Biochemist: The target is the chloroplast large ribosomal subunit protein uL23c from Ostreobium: MSTLIKYPVLTEKSTKLIESNQYTFFVNIKLNKKQIKSILESLYKVNIISVNTYNPPKKRKRFSQFEGYKTNYKKAIIKIPPSQSITILPKN

The starting design is an 88-residue minibinder: HLSEKEKRFFRMARRMARYVGKYLDSEAQRERLEEALVTAVRYLIKNTPLSDDEMEEILAGVAYLFVLDEQGSEEIARAAIEDFYANQ

Predicted structure:
């Protein structure tokens, strides 16, 4: 079973965002920005300045043909103060 | 007054904390895990109609991230979640 909420995938983009105190999460599509902020603040004990969410593209039958992708998740990018950090440990 | 559904969500969080907590090293860590899961339920029941499966999925994600942060090991975090689901 794949994880329900993944730590941010370390891509060139997500790594660059970490340098600007921004962290990427994949969250259940039903979560609103307030809930994402509250849950992650309590989990990591940080102050979240902003949350931006990006819904997956609208799909028809073609999207359902692809194995393994999830339509129940959306991307959330959070920004925290520069004096704080979240340790992202992508252990393979 | 908590509904029966809401009571189920809190029981789910506590059950998950017991199973996943076996992969943590101290009682303090287990207490913080339970608090994180219970707190997540509180934030989620106010404004979002979630099915039992959706709540479980979200809570499992929170538990996964907690174990990953505390243990520094994706392998341990994955094992904890897989163990929880294997015992449902």
């Amino acid at each position: 079973m794949s994880t329900l909420i993944k730590y941010p995938v370390l891509t060139e983009k997500s790594t660059k965002l970490i340098e600007s105190n921004q962290y990427t999460f994949f969250v259940n599509i039903k979560l609103n920005k307030k809930q994402i902020k509250s849950i992650l603040e309590s989990l990591y004990k940080v102050n979240i300045i902003s949350v931006n969410t990006y819904n997956p593209p609208k799909k028809r039958k073609r999207f359902s043909q692809f194995e393994g992708y999830k339509t129940n998740y959306k991307k959330a990018i959070i920004k925290i103060p520069p004096s704080q950090s979240i340790t992202i440990l992508p252990k393979n | 007054h908590l509904s029966e559904k809401e009571k189920r969500f809190f029981r789910m969080a506590r059950r998950m904390a017991r199973y996943v907590g076996k992969y943590l090293d101290s009682e303090a860590q287990r207490e913080r895990l339970e608090e994180a899961l219970v707190t997540a339920v509180r934030y989620l029941i106010k404004n979002t109609p979630l099915s039992d499966d959706e709540m479980e999925e979200i809570l499992a994600g929170v538990a996964y991230l907690f174990v990953l942060d505390e243990q520094g090991s994706e392998e341990i975090a994955r094992a904890a979640i897989e163990d929880f689901y294997a015992n449902q």

Where do they meet?

Structural biologist: Binder helices 2 and 3 and their connecting loop cover a target surface that includes helical Gln35, Ile39 and Leu43, strand residues Phe25, Asn28 and Tyr73, and loop residue Lys30. All structures and binding effects here are computed, with none tested experimentally.

Biochemist: Each candidate is compared with the best design so far, the incumbent. What does mutating binder Glu54 to Trp do?

Structural biologist: Predicted affinity falls. Glu54, in helix 3, lies against target Lys30 and forms a salt bridge with it. The candidate has no reliable placement on the target, but losing that charge pairing is a likely cost.

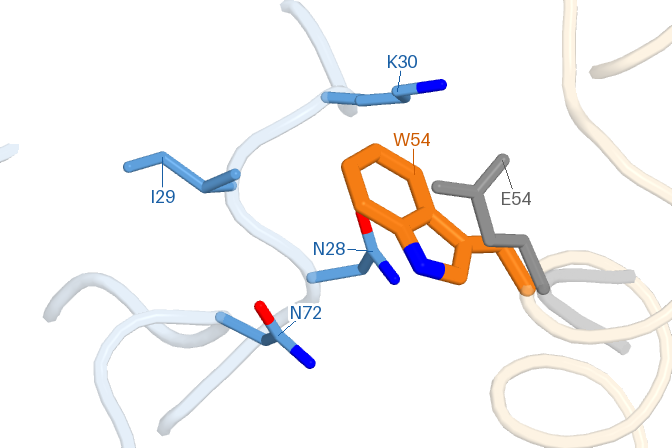
Glu54 to Trp overlaid on the incumbent's pose, with the old side chain gray, the new one orange, and target Asn28, Lys30 and Asn72 blue. Here and below, any dashes link polar atoms that lie close in one sampled model; some don't hold up in repeat predictions, and the text doesn't count them.

Biochemist: And Leu44 to Ser?

Structural biologist: Computed binding goes down sharply. Leu44, in helix 2, rests against target Ile39. Small, polar serine probably cannot supply that hydrophobic contact, though the candidate's binding geometry is uncertain.

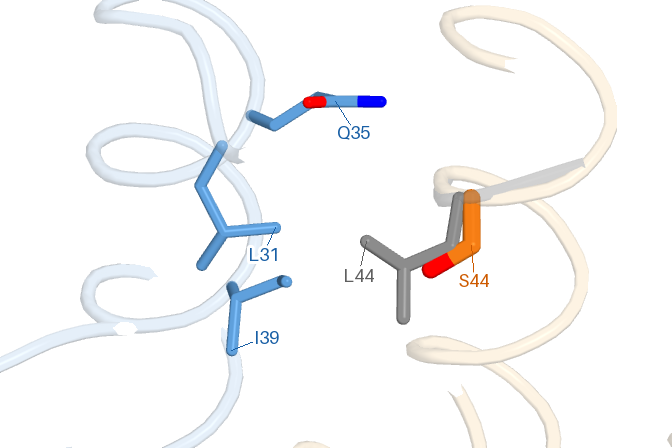
Leu44 to Ser superimposed on the incumbent, near target Leu31, Gln35 and Ile39.

Biochemist: What about Tyr43 to Arg?

Structural biologist: It is expected to be a weaker binder. Tyr43, in helix 2, touches target Ser38 and Ile39 and makes a backbone hydrogen bond to Gln35. Arginine's contacts cannot be assigned with confidence, but a charge may be unwelcome beside nonpolar Ile39.

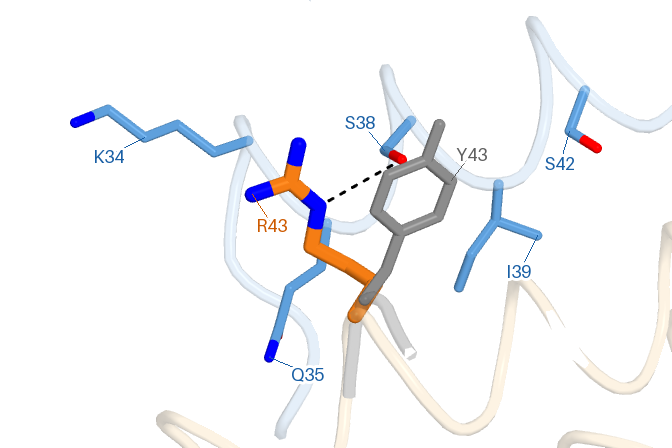
Tyr43 to Arg, with target Lys34, Gln35, Ser38 and Ile39.

Biochemist: How does Thr48 to Val fare?

Structural biologist: The modelled interface deteriorates badly. Thr48, in the connecting loop, hydrogen-bonds to target Gln35. Valine is similar in size but lacks the hydroxyl, so the polar group seems to matter, although there is no dependable complex to confirm it.

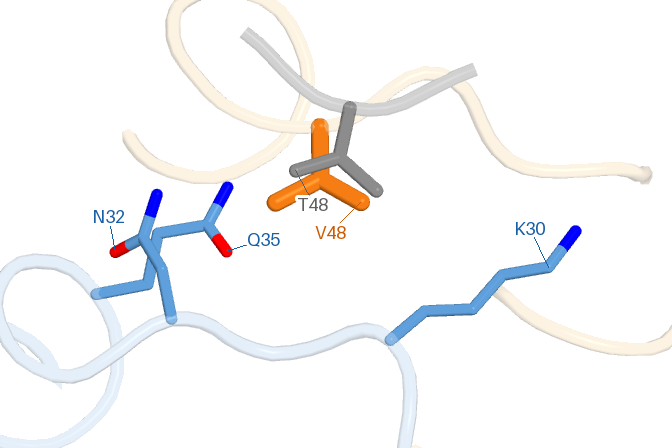
Thr48 to Val overlaid on the incumbent, beside target Lys30, Asn32 and Gln35.

Biochemist: Leu65 to Tyr?

Structural biologist: That is predicted to be very damaging. Leu65, in helix 3, nestles among target Ile5, Tyr7, Phe25 and Leu43. No clear binding mode emerges with tyrosine, whose larger ring and hydroxyl may fit this hydrophobic patch poorly.

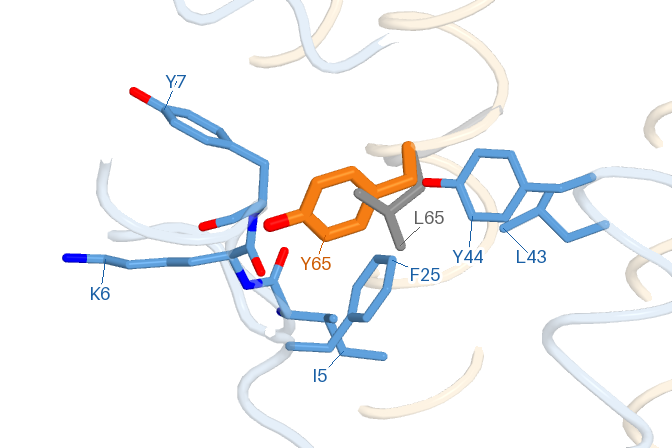
Leu65 to Tyr on the incumbent's pose, among target Ile5, Tyr7, Phe25 and Leu43.

Biochemist: What happens with Glu57 to Asp?

Structural biologist: Predicted affinity falls steeply. From helix 3, Glu57 touches target Leu4 and hydrogen-bonds to Tyr73. Aspartate keeps the charge but is one carbon shorter, which suggests that reach matters. Where it would sit is unresolved.

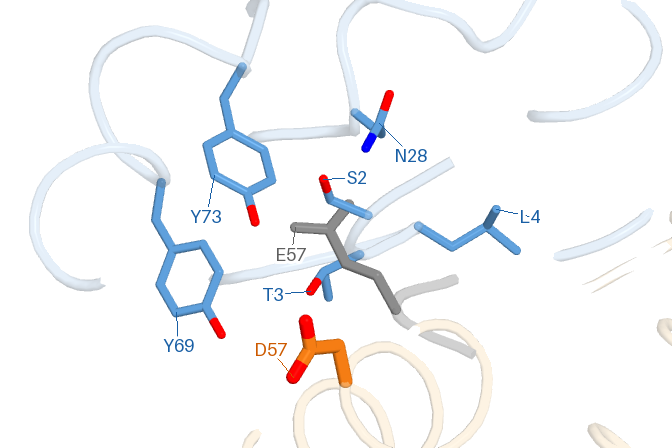
Glu57 to Asp, with target Ser2, Leu4 and Tyr73.

Biochemist: And Leu50 to Asp?

Structural biologist: This candidate is expected to be a much weaker binder. Leu50, in the connecting loop, leans on target Lys30. Aspartate could in principle pair with lysine, yet no convincing complex results. Leucine may serve to cover the lysine's hydrocarbon stem.

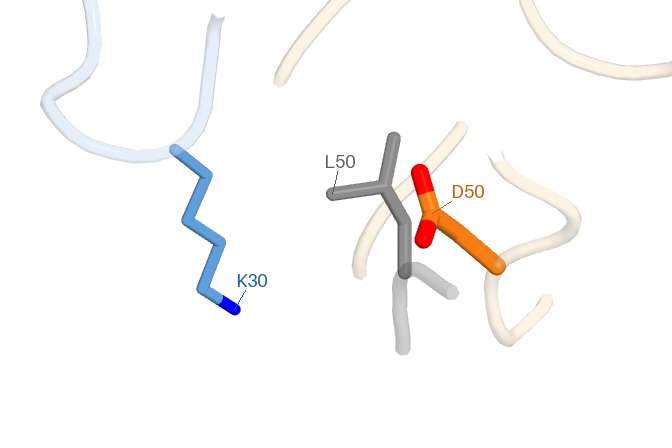
Leu50 to Asp beside target Lys30.

Biochemist: What does Gly72 to Gln do?

Structural biologist: Computed binding goes down a long way. This binder loop glycine only grazes target Leu89 and Lys91, and the candidate's placement is uncertain, so contacts do not explain the loss. The loop may need glycine's backbone freedom.

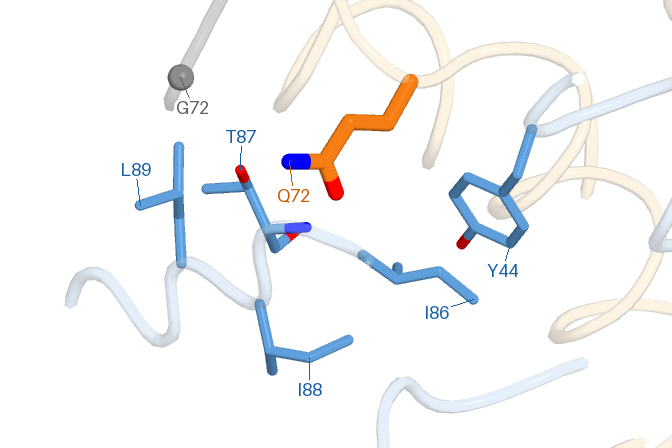
Gly72 to Gln superimposed on the incumbent, near target Tyr44, Thr87 and Leu89.

Biochemist: How about Glu54 to Tyr?

Structural biologist: It is predicted to be severely damaging, with no trustworthy bound arrangement. Like tryptophan, tyrosine puts a neutral aromatic ring in place of the carboxylate paired with target Lys30. Both results point to the value of that salt bridge.

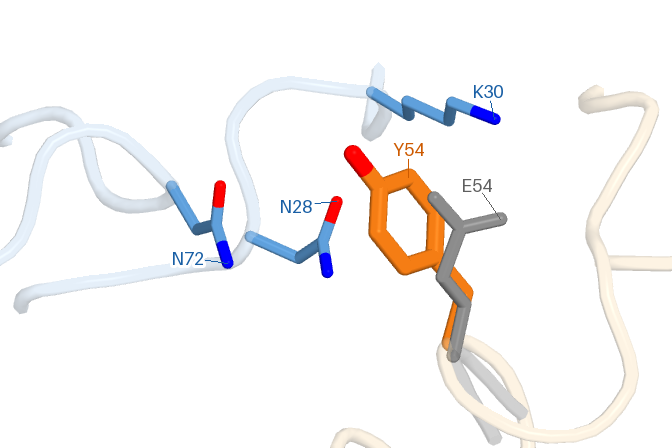
Glu54 to Tyr overlaid on the incumbent, with target Asn28, Lys30 and Asn72.

Biochemist: Asp69 to Lys?

Structural biologist: Predicted affinity rises, and this candidate becomes the incumbent. Asp69, in helix 3, hardly reaches target Tyr44 and Thr87, whereas lysine lies against Leu43 and Tyr44. Its longer hydrocarbon stem probably suits those side chains, though the charge reversal could also contribute.

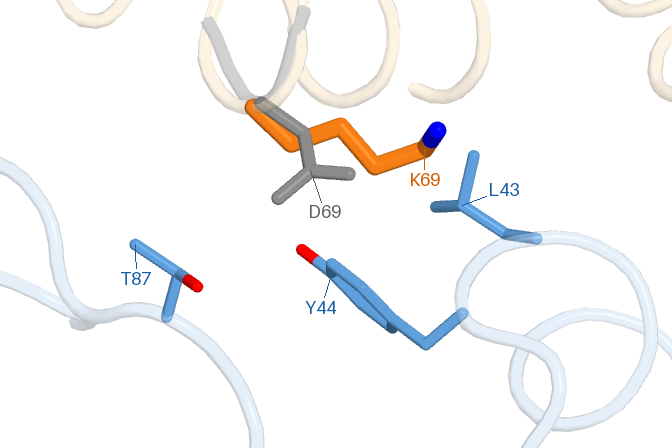
Asp69 to Lys, with target Leu43, Tyr44 and Thr87.

Biochemist: With Lys69 carried forward, what about Leu44 to Gln?

Structural biologist: The modelled interface deteriorates greatly. Leucine's contact with target Ile39 gives way to an ill-defined complex. Glutamine is much closer to leucine in size than serine is, so lost hydrophobic character is the likelier common cause.

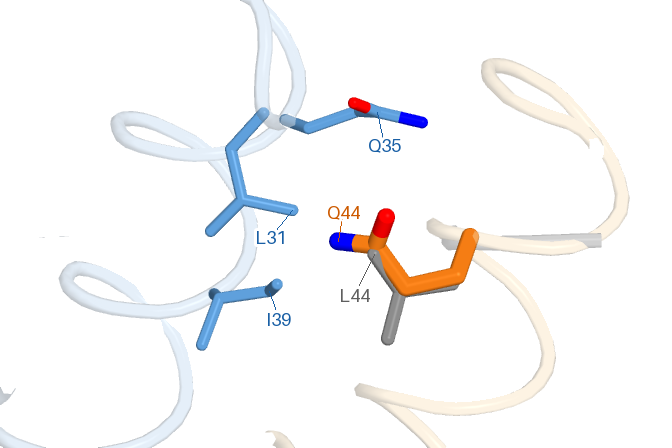
Leu44 to Gln on the incumbent's pose, near target Leu31, Gln35 and Ile39.

Biochemist: And Tyr64 to Ser?

Structural biologist: The mutation is predicted to be tolerated, with binding essentially unchanged. Tyr64, in helix 3, touches target Ile5, while serine makes no consistent contact, so that interaction appears dispensable. The incumbent keeps its tyrosine.

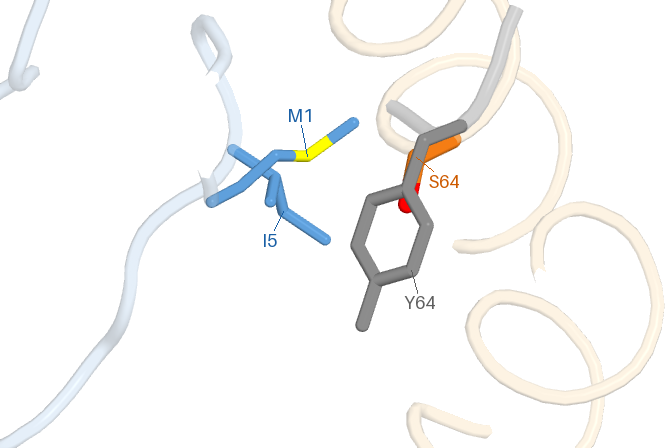
Tyr64 to Ser, with target Met1 and Ile5.

Biochemist: What happens with Ala36 to Val?

Structural biologist: Computed binding goes up, giving a new incumbent. Ala36, in helix 2, has no persistent target contact, but valine reaches target Leu43, plausibly extending the hydrophobic interface. Elsewhere, binder Leu44 gains contact with target Leu31, and binder Glu57 hydrogen-bonds to target Ser2. Binder Arg32 also comes near target Lys45, a potentially repulsive pairing, so the net gain may reflect several adjustments.

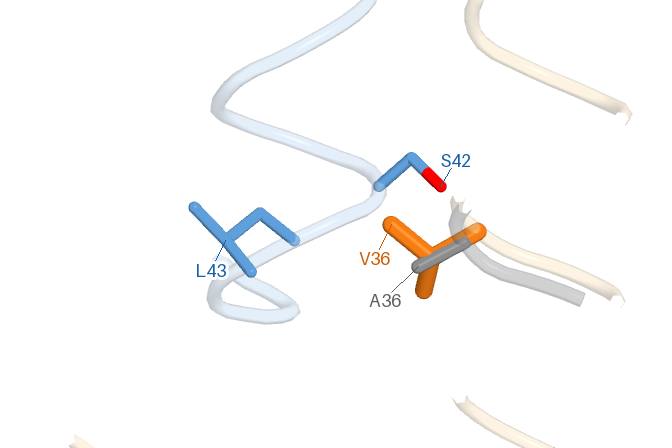
Ala36 to Val beside target Ser42 and Leu43.

Biochemist: Keeping Val36 and Lys69, how does Ala40 to Gln fare?

Structural biologist: Predicted affinity falls dramatically. Ala40, in helix 2, sits against target Ile39. The candidate cannot be placed with confidence, but a longer, polar side chain may crowd the two helices where they meet.

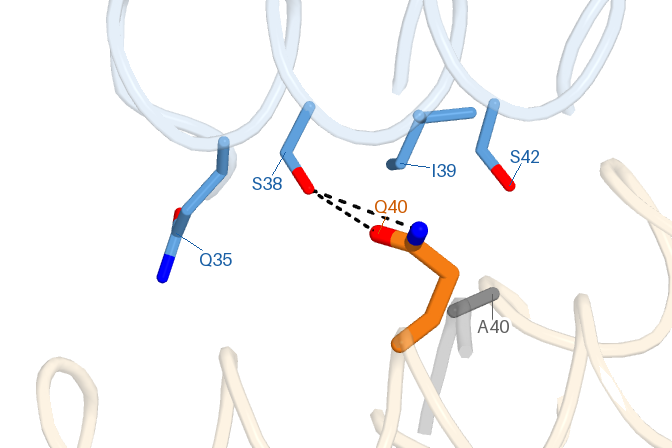
Ala40 to Gln, with target Gln35, Ser38, Ile39 and Ser42.

Biochemist: Leu44 to Phe?

Structural biologist: It is expected to be a far weaker binder. Leu44 now touches both target Leu31 and Ile39, while phenylalanine yields no reliable arrangement. Taken with serine and glutamine, this suggests that the position needs leucine's size and shape as well as its hydrophobicity.

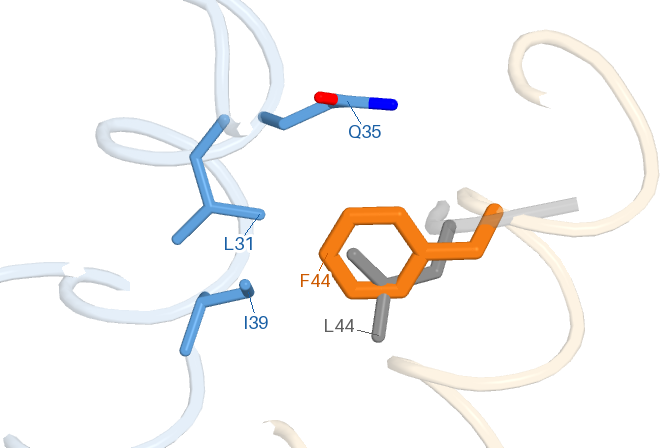
Leu44 to Phe among target Leu31, Gln35 and Ile39.

Biochemist: What about Tyr43 to Ile?

Structural biologist: The modelled interface improves, and Ile43 joins the incumbent. Isoleucine retains the contacts with target Ser38 and Ile39 and rests against Gln35, without the earlier backbone hydrogen bond. Binder Glu57 also loses its bond to target Ser2. A compact nonpolar side chain may fit this helix face better than either tyrosine or arginine, enough to outweigh those losses.

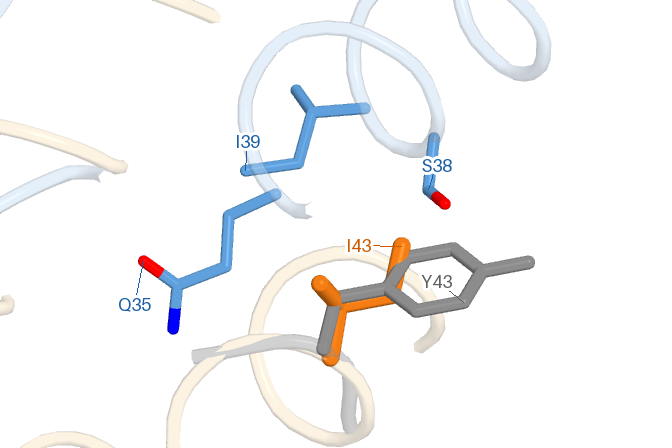
Tyr43 to Ile, with target Gln35, Ser38 and Ile39.

Biochemist: And Ala40 to Trp?

Structural biologist: That is predicted to be highly damaging. Ala40 now only brushes target Ile39, and tryptophan leaves the binding mode uncertain. As with glutamine, crowding is a reasonable inference: a light contact need not mean there is room to spare.

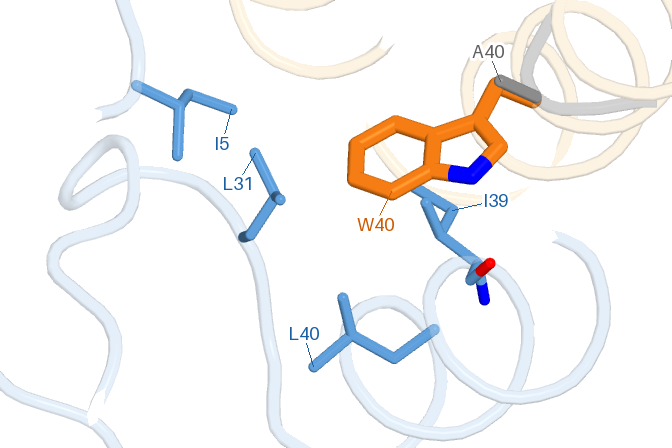
Ala40 to Trp overlaid on the incumbent, near target Ile5, Leu31, Ile39 and Leu40.

Biochemist: Which design ranks highest overall?

Structural biologist: The one combining Ala36 to Val, Tyr43 to Ile and Asp69 to Lys, which is expected to be a much stronger binder than the start and has a confidently modelled interface: HLSEKEKRFFRMARRMARYVGKYLDSEAQRERLEEVLVTAVRILIKNTPLSDDEMEEILAGVAYLFVLKEQGSEEIARAAIEDFYANQ

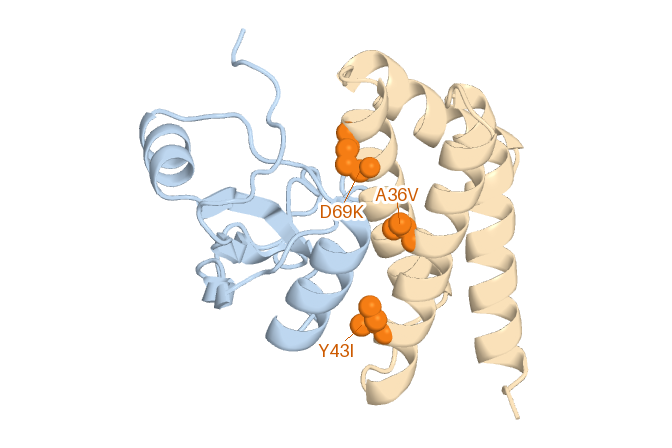
The whole final complex, with the target pale blue, the binder pale orange, and binder Val36, Ile43 and Lys69 as orange spheres.

Biochemist: So what does this target want from a binder?

Structural biologist: The predictions favor closely fitted nonpolar contacts along the target helix. Binder Val36, Leu65, Phe66 and Lys69 gather around target Leu43, with the long lysine also reaching target Tyr44. Medium-sized aliphatic residues, binder Ile43 and Leu44, cover target Ile39.

Around that core, they favor specific polar partners: binder Thr48 for target Gln35, binder Glu57 at its full length for target Tyr73, and acidic binder Glu54 for target Lys30, with nonpolar binder Leu50 alongside. Binder position 64 appears more forgiving.

On the binder, they argue against enlarging Ala40 or Gly72, introducing aromatic rings at 44, 54 or 65, making 44 polar, putting charge at 43 or 50, shortening Glu57, or removing the hydroxyl of Thr48.